Researcher: The site is a bacterial heavy-metal-associated domain's strand surface and a neighbouring helix, where greasy side chains, exposed backbone and charged groups lie close together. How does a nanobody satisfy all three?

The target sequence is MMIQEKFLVGGMTCSACSAHVQKAVEEQAGVQSVSVNLLTNSMKVEFDQNAVSEKEIIAAVEQEGYSSFRQS

The starting nanobody is QVQLQESGGGLVQAGGSLRLSCAASGYTVSSLLMGWYRQAPGKEREFVAAIFPLGDTAYADSVKGRFTISRDNAKNTVYLQMNSLKPEDTAVYYCLAHIAYDYDNVYWGQGTQVTVSS

Computed backbone of the complex, before any changes:
């Protein structure tokens, strides 16, 4: 089932940081789209919850050296 | 194990201000994603504000310009300054702490009631 959730993303200090986060999350199997917003320190992720979990999405962000948690 | 204790809630008239505190023990707040969420009766818990290890912040659209999250590392405490309060801000406010690399290491406080009268 495809769902959309919003995640907090902390530690992004420039556009290169947001691009790294976007790529890391997009590469997770089951993620359909990612929109990172550097101005609000957040991202919207559309994903198949049967293929990937919010835990795995958060882990992908954290592995790049950033902070994350579910916003909504 | 992290323990979180909220304080500073209460009854206030619309247009007023309150400052919530979240005192942490068991872990250093500057190493954590710290945040505030709130839940009004009959509604889902919603995000309010967060502060990240580098000191950067995020806010819900409904509170931007009115609420400010901050951190005092010497007191191991996070604050939520709430100005220009509205009846719609009435809720139980919960402090959250998240430790990276362990999604199951999410800690919530017991909550503090904020009531804004019209």
């Amino acid at each position: 089932m495809m769902i959309q959730e919003k995640f907090l993303v902390g530690g992004m200090t420039c556009s290169a940081c947001s691009a790294h986060v976007q790529k890391a999350v997009e590469e997770q199997a089951g993620v359909q789209s990612v929109s990172v917003n550097l101005l609000t320190n957040s991202m919207k992720v559309e994903f198949d919850q049967n293929a990937v979990s919010e835990k795995e999405i958060i882990a992908a962000v954290e592995q790049e050296g950033y902070s994350s948690f579910r916003q909504s | 194990q992290v323990q979180l204790q909220e304080s500073g809630g209460g009854l206030v008239q619309a247009g007023g201000s309150l400052r919530l505190s979240c005192a942490a023990s068991g872990y250093t707040v500057s190493s954590l994603l710290m945040g505030w969420y709130r839940q009004a009766p009959g509604k889902e818990r919603e995000f309010v504000a967060a502060i990240f290890p580098l000191g950067d912040t995020a806010y819900a659209d409904s509170v931007k310009g009115r609420f400010t999250i901050s951190r005092d590392n010497a007191k191991n405490t996070v604050y939520l300054q709430m100005n220009s309060l509205k009846p719609e801000d009435t809720a139980v406010y919960y402090c959250l702490a998240h430790i990276a690399y362990d999604y199951d290491n999410v800690y919530w406080g017991q909550g503090t009631q904020v009531t804004v009268s019209s």

Modeller: Every structure and binding effect here is a computational prediction, not a measurement. Numbering runs sequentially along each chain, without an antibody scheme. At the start, the binder's CDR2 lies along target residues L8 to G11, while its CDR3 reaches target F69 and the helix bearing K55 and E62. The best design so far is the incumbent, and each variant is made from it and compared with it.

Researcher: Take L to A at position 96 and H to R at position 98, both in CDR3. Is binding increased, decreased or unchanged?

Modeller: Greatly decreased, by prediction. Binder L96 rests against target F69, which alanine hardly reaches. R98 keeps the histidine's contacts with F69 and the S68 backbone, and turns its hydrogen bond to target E62 into a salt bridge. Lost nonpolar packing may outweigh that pairing, but the mutations aren't separated.

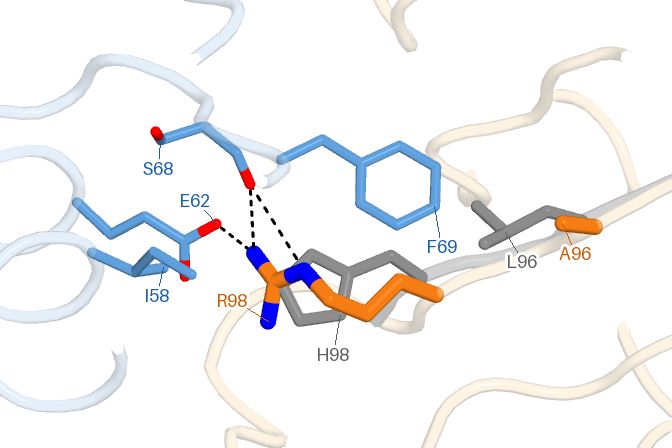
H to R at position 98 and L to A at position 96 near target E62, S68 and F69, with old side chains gray, new ones orange and target residues blue. In every panel, a dashed line is a polar contact in that particular model; the text counts only contacts that most of the models share.

Researcher: In CDR2, is the effect of F to T at position 52 with P to N at position 53 positive, negative or null?

Modeller: Strongly negative for predicted affinity. Binder F52 covers target L8, V9 and G10, while P53 only grazes S67. The variant has no reliable placement, so its contacts are unknown. Threonine offers much less surface than a ring, and removing proline may loosen the loop.

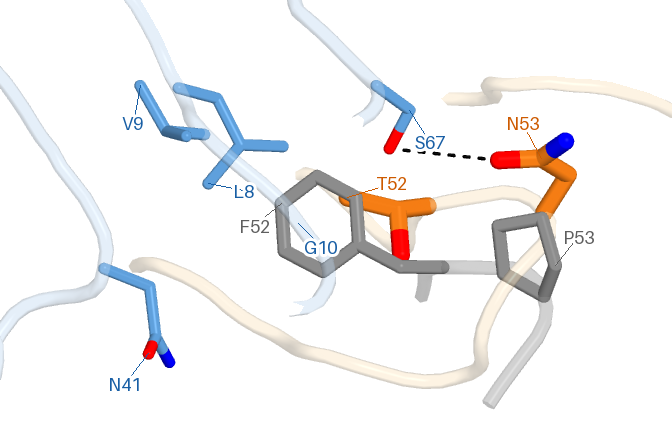
F to T at position 52 and P to N at position 53, with target L8, V9, G10 and S67.

Researcher: Does F to H at position 52, with Y to N at position 103 in CDR3, hold the target more firmly?

Modeller: No, far less firmly in the prediction. Binder Y103 hydrogen-bonds to target E54 and lies against K55, I58 and F69. Both replacements are smaller and more polar, which plausibly weakens two separate patches, though the modelled complex is too uncertain to show it.

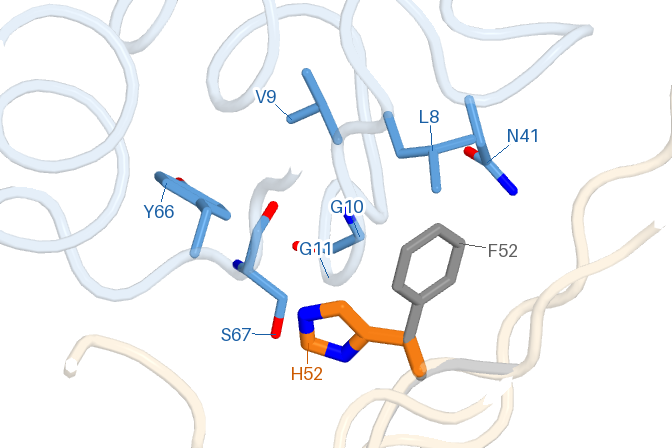
F to H at position 52, laid onto the earlier design's pose, with target L8, V9 and G10.

Researcher: Does D to E at position 56 in CDR2, with H to R at position 98, improve binding, or is it a liability?

Modeller: It's a serious predicted liability. Binder D56 hydrogen-bonds to the target's G11 backbone, and H98 to E62 and the S68 backbone. No dependable arrangement emerges for the variant. Both side chains grow longer, which might misplace their polar ends.

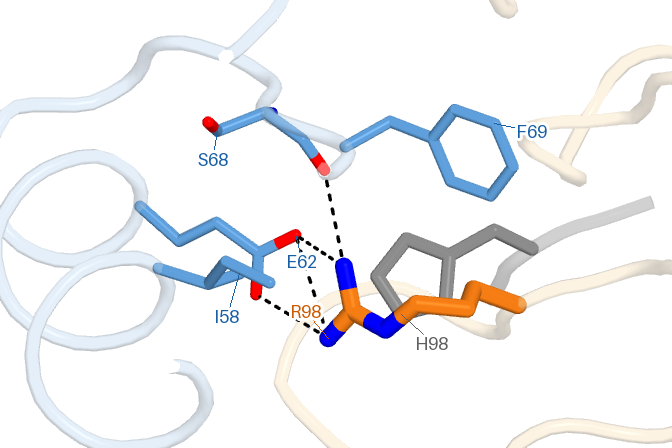
H to R at position 98, with target I58, E62, S68 and F69.

Researcher: Do Y to D at position 103 and V to I at position 106, both in CDR3, make the association less stable?

Modeller: Yes, the computed association is much less stable. Aspartate makes no lasting target contact, giving up everything the tyrosine touches, and its charge may sit poorly near target E54. I106 meets target F69 as valine does, but binder L33 loses that ring. The contacts point toward position 103 without isolating it.

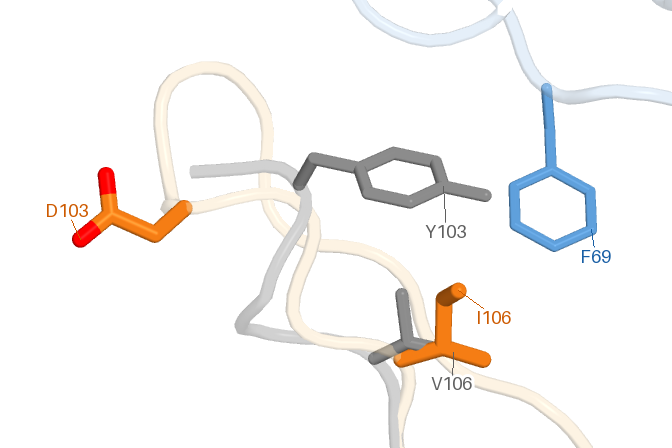
Y to D at position 103 and V to I at position 106 near target F69, with the old binder laid onto the new pose.

Researcher: How would you classify D to N at position 56 with Y to E at position 103?

Modeller: As a large decrease in predicted binding, with no trustworthy pose. Asparagine could in principle keep the bond to target G11, though without aspartate's charge. Glutamate replaces a ring with an acid near the target's own E54. Either could be costly.

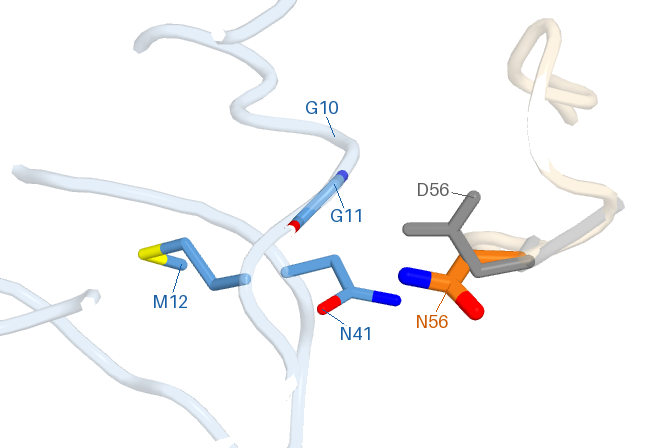
D to N at position 56, laid onto the earlier design's pose, with target G10, G11 and M12.

Researcher: What sign does the effect take for L to F at position 33 in CDR1 and D to P at position 56?

Modeller: Negative, and heavily so, for modelled affinity. Binder L33 fits against target S68 and F69, where a ring may be too bulky. Proline cannot make aspartate's side-chain bond to target G11. These are inferences, since the variant finds no convincing position.

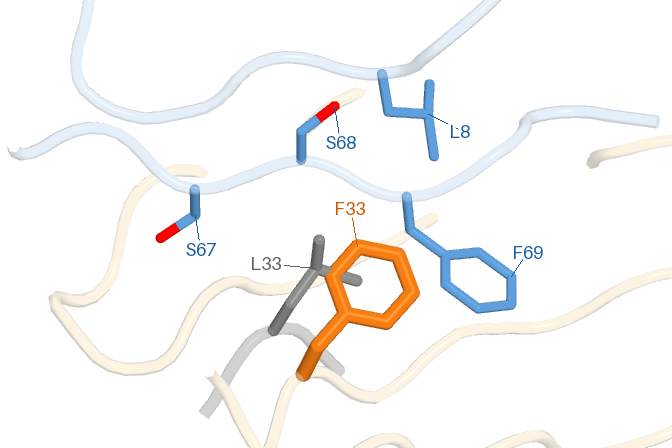
L to F at position 33, with target S67, S68 and F69.

Researcher: I'm curious whether L to N at position 54 in CDR2, with L to I at position 96, gives a firmer hold.

Modeller: No, the expected hold is much weaker. These binder leucines touch target G11 and F69, respectively. Asparagine makes the first site polar, and isoleucine branches closer to the backbone at the second. With the docking unresolved, neither can be singled out.

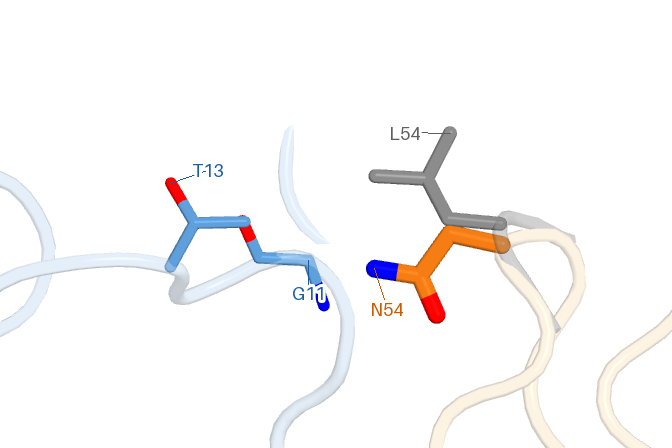
L to N at position 54, with target G11 and T13.

Researcher: Are A to G at position 58 in CDR2 and V to A at position 106 an improvement or a liability?

Modeller: A major liability, as modelled. Binder A58 merely brushes target L8, T40 and N41, and V106 leans on F69. The variant has no credible pose, and those modest contacts don't readily explain so large a loss. Glycine might make CDR2 too flexible.

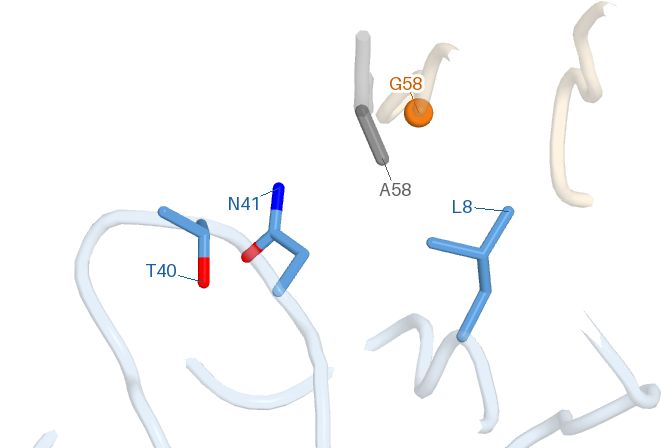
A to G at position 58, with target L8, T40 and N41.

Researcher: Do Y to N at position 101 and V to G at position 106, both in CDR3, destabilize the association?

Modeller: No, it is predicted to become more stable, and this variant becomes the incumbent. N101 keeps the backbone hydrogen bond to target E62 but drops tyrosine's other contacts there. G106 scarcely meets target F69, and binder W108, in the framework, now packs against that ring. Binder D104 loses its salt bridge to target K55. Glycine may let the loop resettle and admit the tryptophan, but neither mutation can take the credit alone.

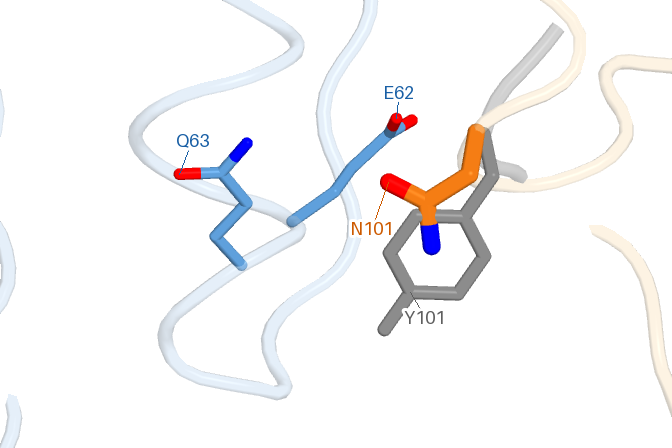
Y to N at position 101, with target E62 and Q63.

Researcher: With P to Q at position 53 and D to Q at position 104 in CDR3, does binding rise, fall or stay level?

Modeller: Predicted binding falls sharply. Q53 gains a hydrogen bond to target S67, which proline only grazes, and position 104 stays marginal to target K55. However, binder L54 loses target G11, and binder A100 loses target E62. The new bond perhaps comes at the expense of loop shape.

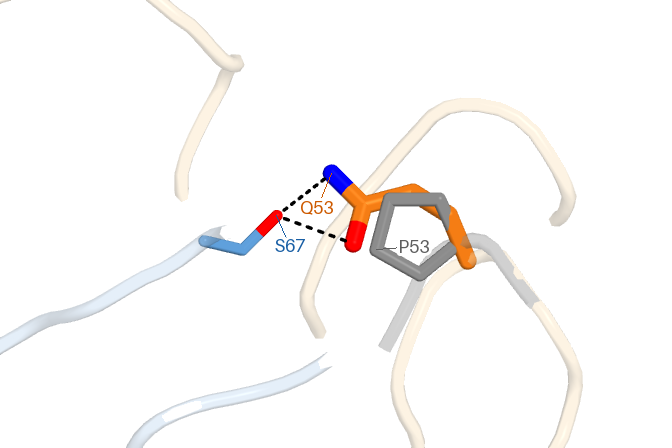
P to Q at position 53, with target S67.

Researcher: Is L to Y at position 33 with F to Y at position 52 positive, negative or null for affinity?

Modeller: Strongly negative, by computation. In the incumbent, L33 contacts target S67, S68 and F69, and F52 spans target L8 to G10 plus N41. The variant cannot be placed with confidence. Extra bulk, or hydroxyls lacking partners, could spoil either fit.

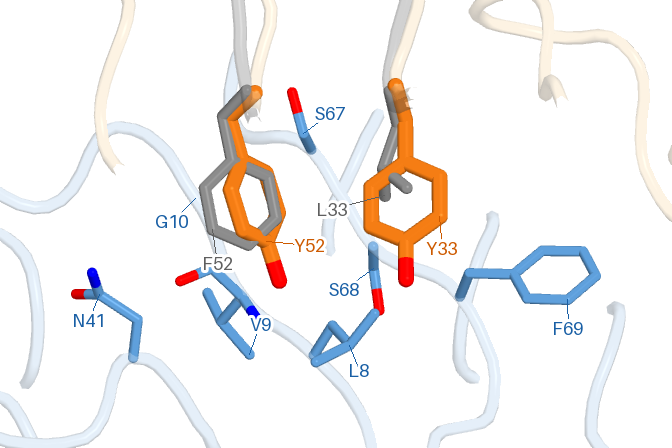
F to Y at position 52 and L to Y at position 33, laid onto the earlier design's pose, with target L8, G10, S68 and F69.

Researcher: Is the target held more firmly with L to N at position 33 and G to M at position 106?

Modeller: No, far less firmly, the predictions say. N33 hydrogen-bonds to target S67 and still touches F69. M106 also reaches F69, and binder D104 regains its salt bridge to target K55. Yet binder H98 loses its bonds to target E62 and S68, and binder F52 leaves target N41 and meets F69. The interface appears to shift, with the added contacts failing to compensate.

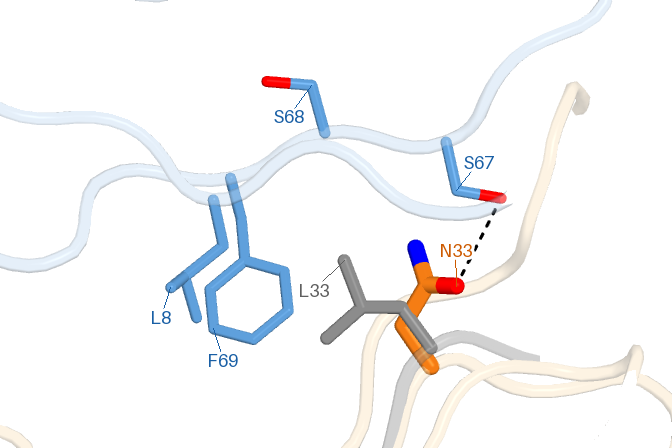
L to N at position 33, with target S67, S68 and F69.

Researcher: Do P to S at position 53 and Y to F at position 103 help binding or hurt it?

Modeller: They hurt predicted binding badly, leaving the pose uncertain. In this incumbent, Y103 bonds to target K55 through its backbone, which phenylalanine could also do, so the contacts explain little. This variant again removes the binder's proline, which may be bracing CDR2.

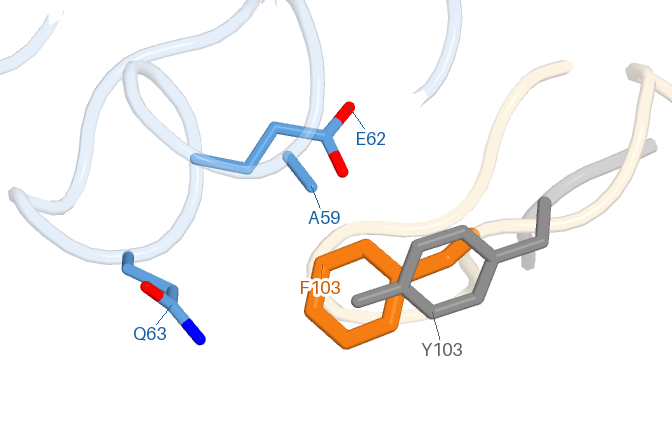
Y to F at position 103, with target A59, E62 and Q63.

Researcher: Does the complex lose stability with H to K at position 98 and A to R at position 100, both in CDR3?

Modeller: No, its computed stability rises, making this the new incumbent. K98 forms a salt bridge with target E62 and stays against F69, though histidine's bond to the S68 backbone goes. Alanine touches only target E62, whereas R100 hydrogen-bonds to that residue's backbone and extends over G65 and Y66. Binder N101 also settles against E62. Long, positive side chains plausibly suit this acidic spot, though their separate contributions are unknown.

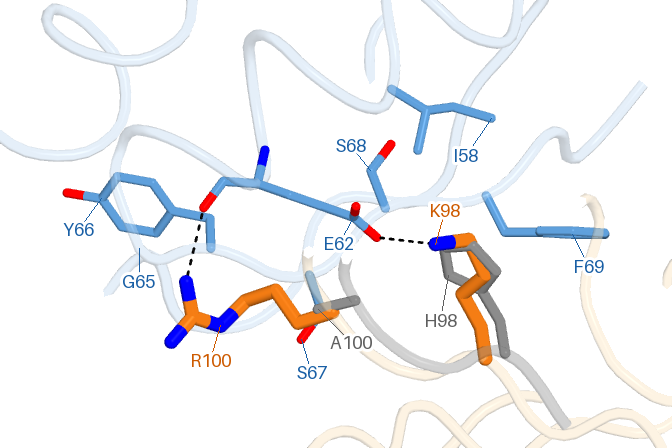
H to K at position 98 and A to R at position 100, with target E62, G65, Y66 and F69.

Researcher: Is binding increased, decreased or unchanged by R to K at position 100 with N to T at position 101?

Modeller: Decreased, according to the prediction. K100 loses arginine's backbone bond and only skims target E62, G65 and Y66, while T101 loses asparagine's hold on E62. New contacts from binder K98 to the target's S68 backbone and from binder D104 to target K55 don't make up for this. Charge is conserved, so arginine's broad, hydrogen-bonding tip or the loop's shape at position 101 probably matters.

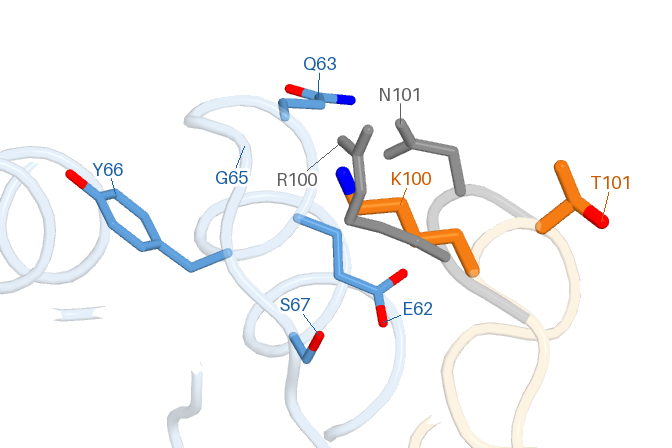
R to K at position 100 and N to T at position 101, with target E62, G65 and Y66.

Researcher: Which design comes out best overall?

Modeller: The one carrying H to K at position 98, A to R at position 100, Y to N at position 101 and V to G at position 106. It is predicted to bind better than the start, with a confidently modelled interface.

Its sequence is QVQLQESGGGLVQAGGSLRLSCAASGYTVSSLLMGWYRQAPGKEREFVAAIFPLGDTAYADSVKGRFTISRDNAKNTVYLQMNSLKPEDTAVYYCLAKIRNDYDNGYWGQGTQVTVSS

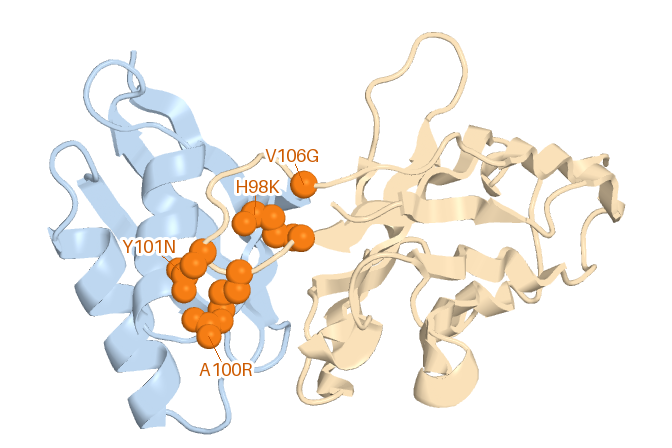
The whole final complex, with the target pale blue, the binder pale orange and the side chains that differ from the start as orange spheres.

Researcher: So what does this target want from a binder?

Modeller: The predictions favor nonpolar cover for target F69, supplied by binder Y37, L96, W108 and the stem of K98, with L33 alongside and glycine at 106. Around target E62 they favor lysine at 98 for the salt bridge, arginine at 100 for reach and backbone bonding, and N101 for its backbone bond. Along target L8 to G11, they favor hydrophobic binder F47, F52 and L54, with D56 bonding to the target backbone and T57 to target N41.

They disfavor variants that replace binder L33, F52, P53, D56, L96 or Y103, or put arginine at 98, although paired mutations leave individual blame uncertain. Above all, they argue against gaining a hydrogen bond or salt bridge while disturbing the fit around it.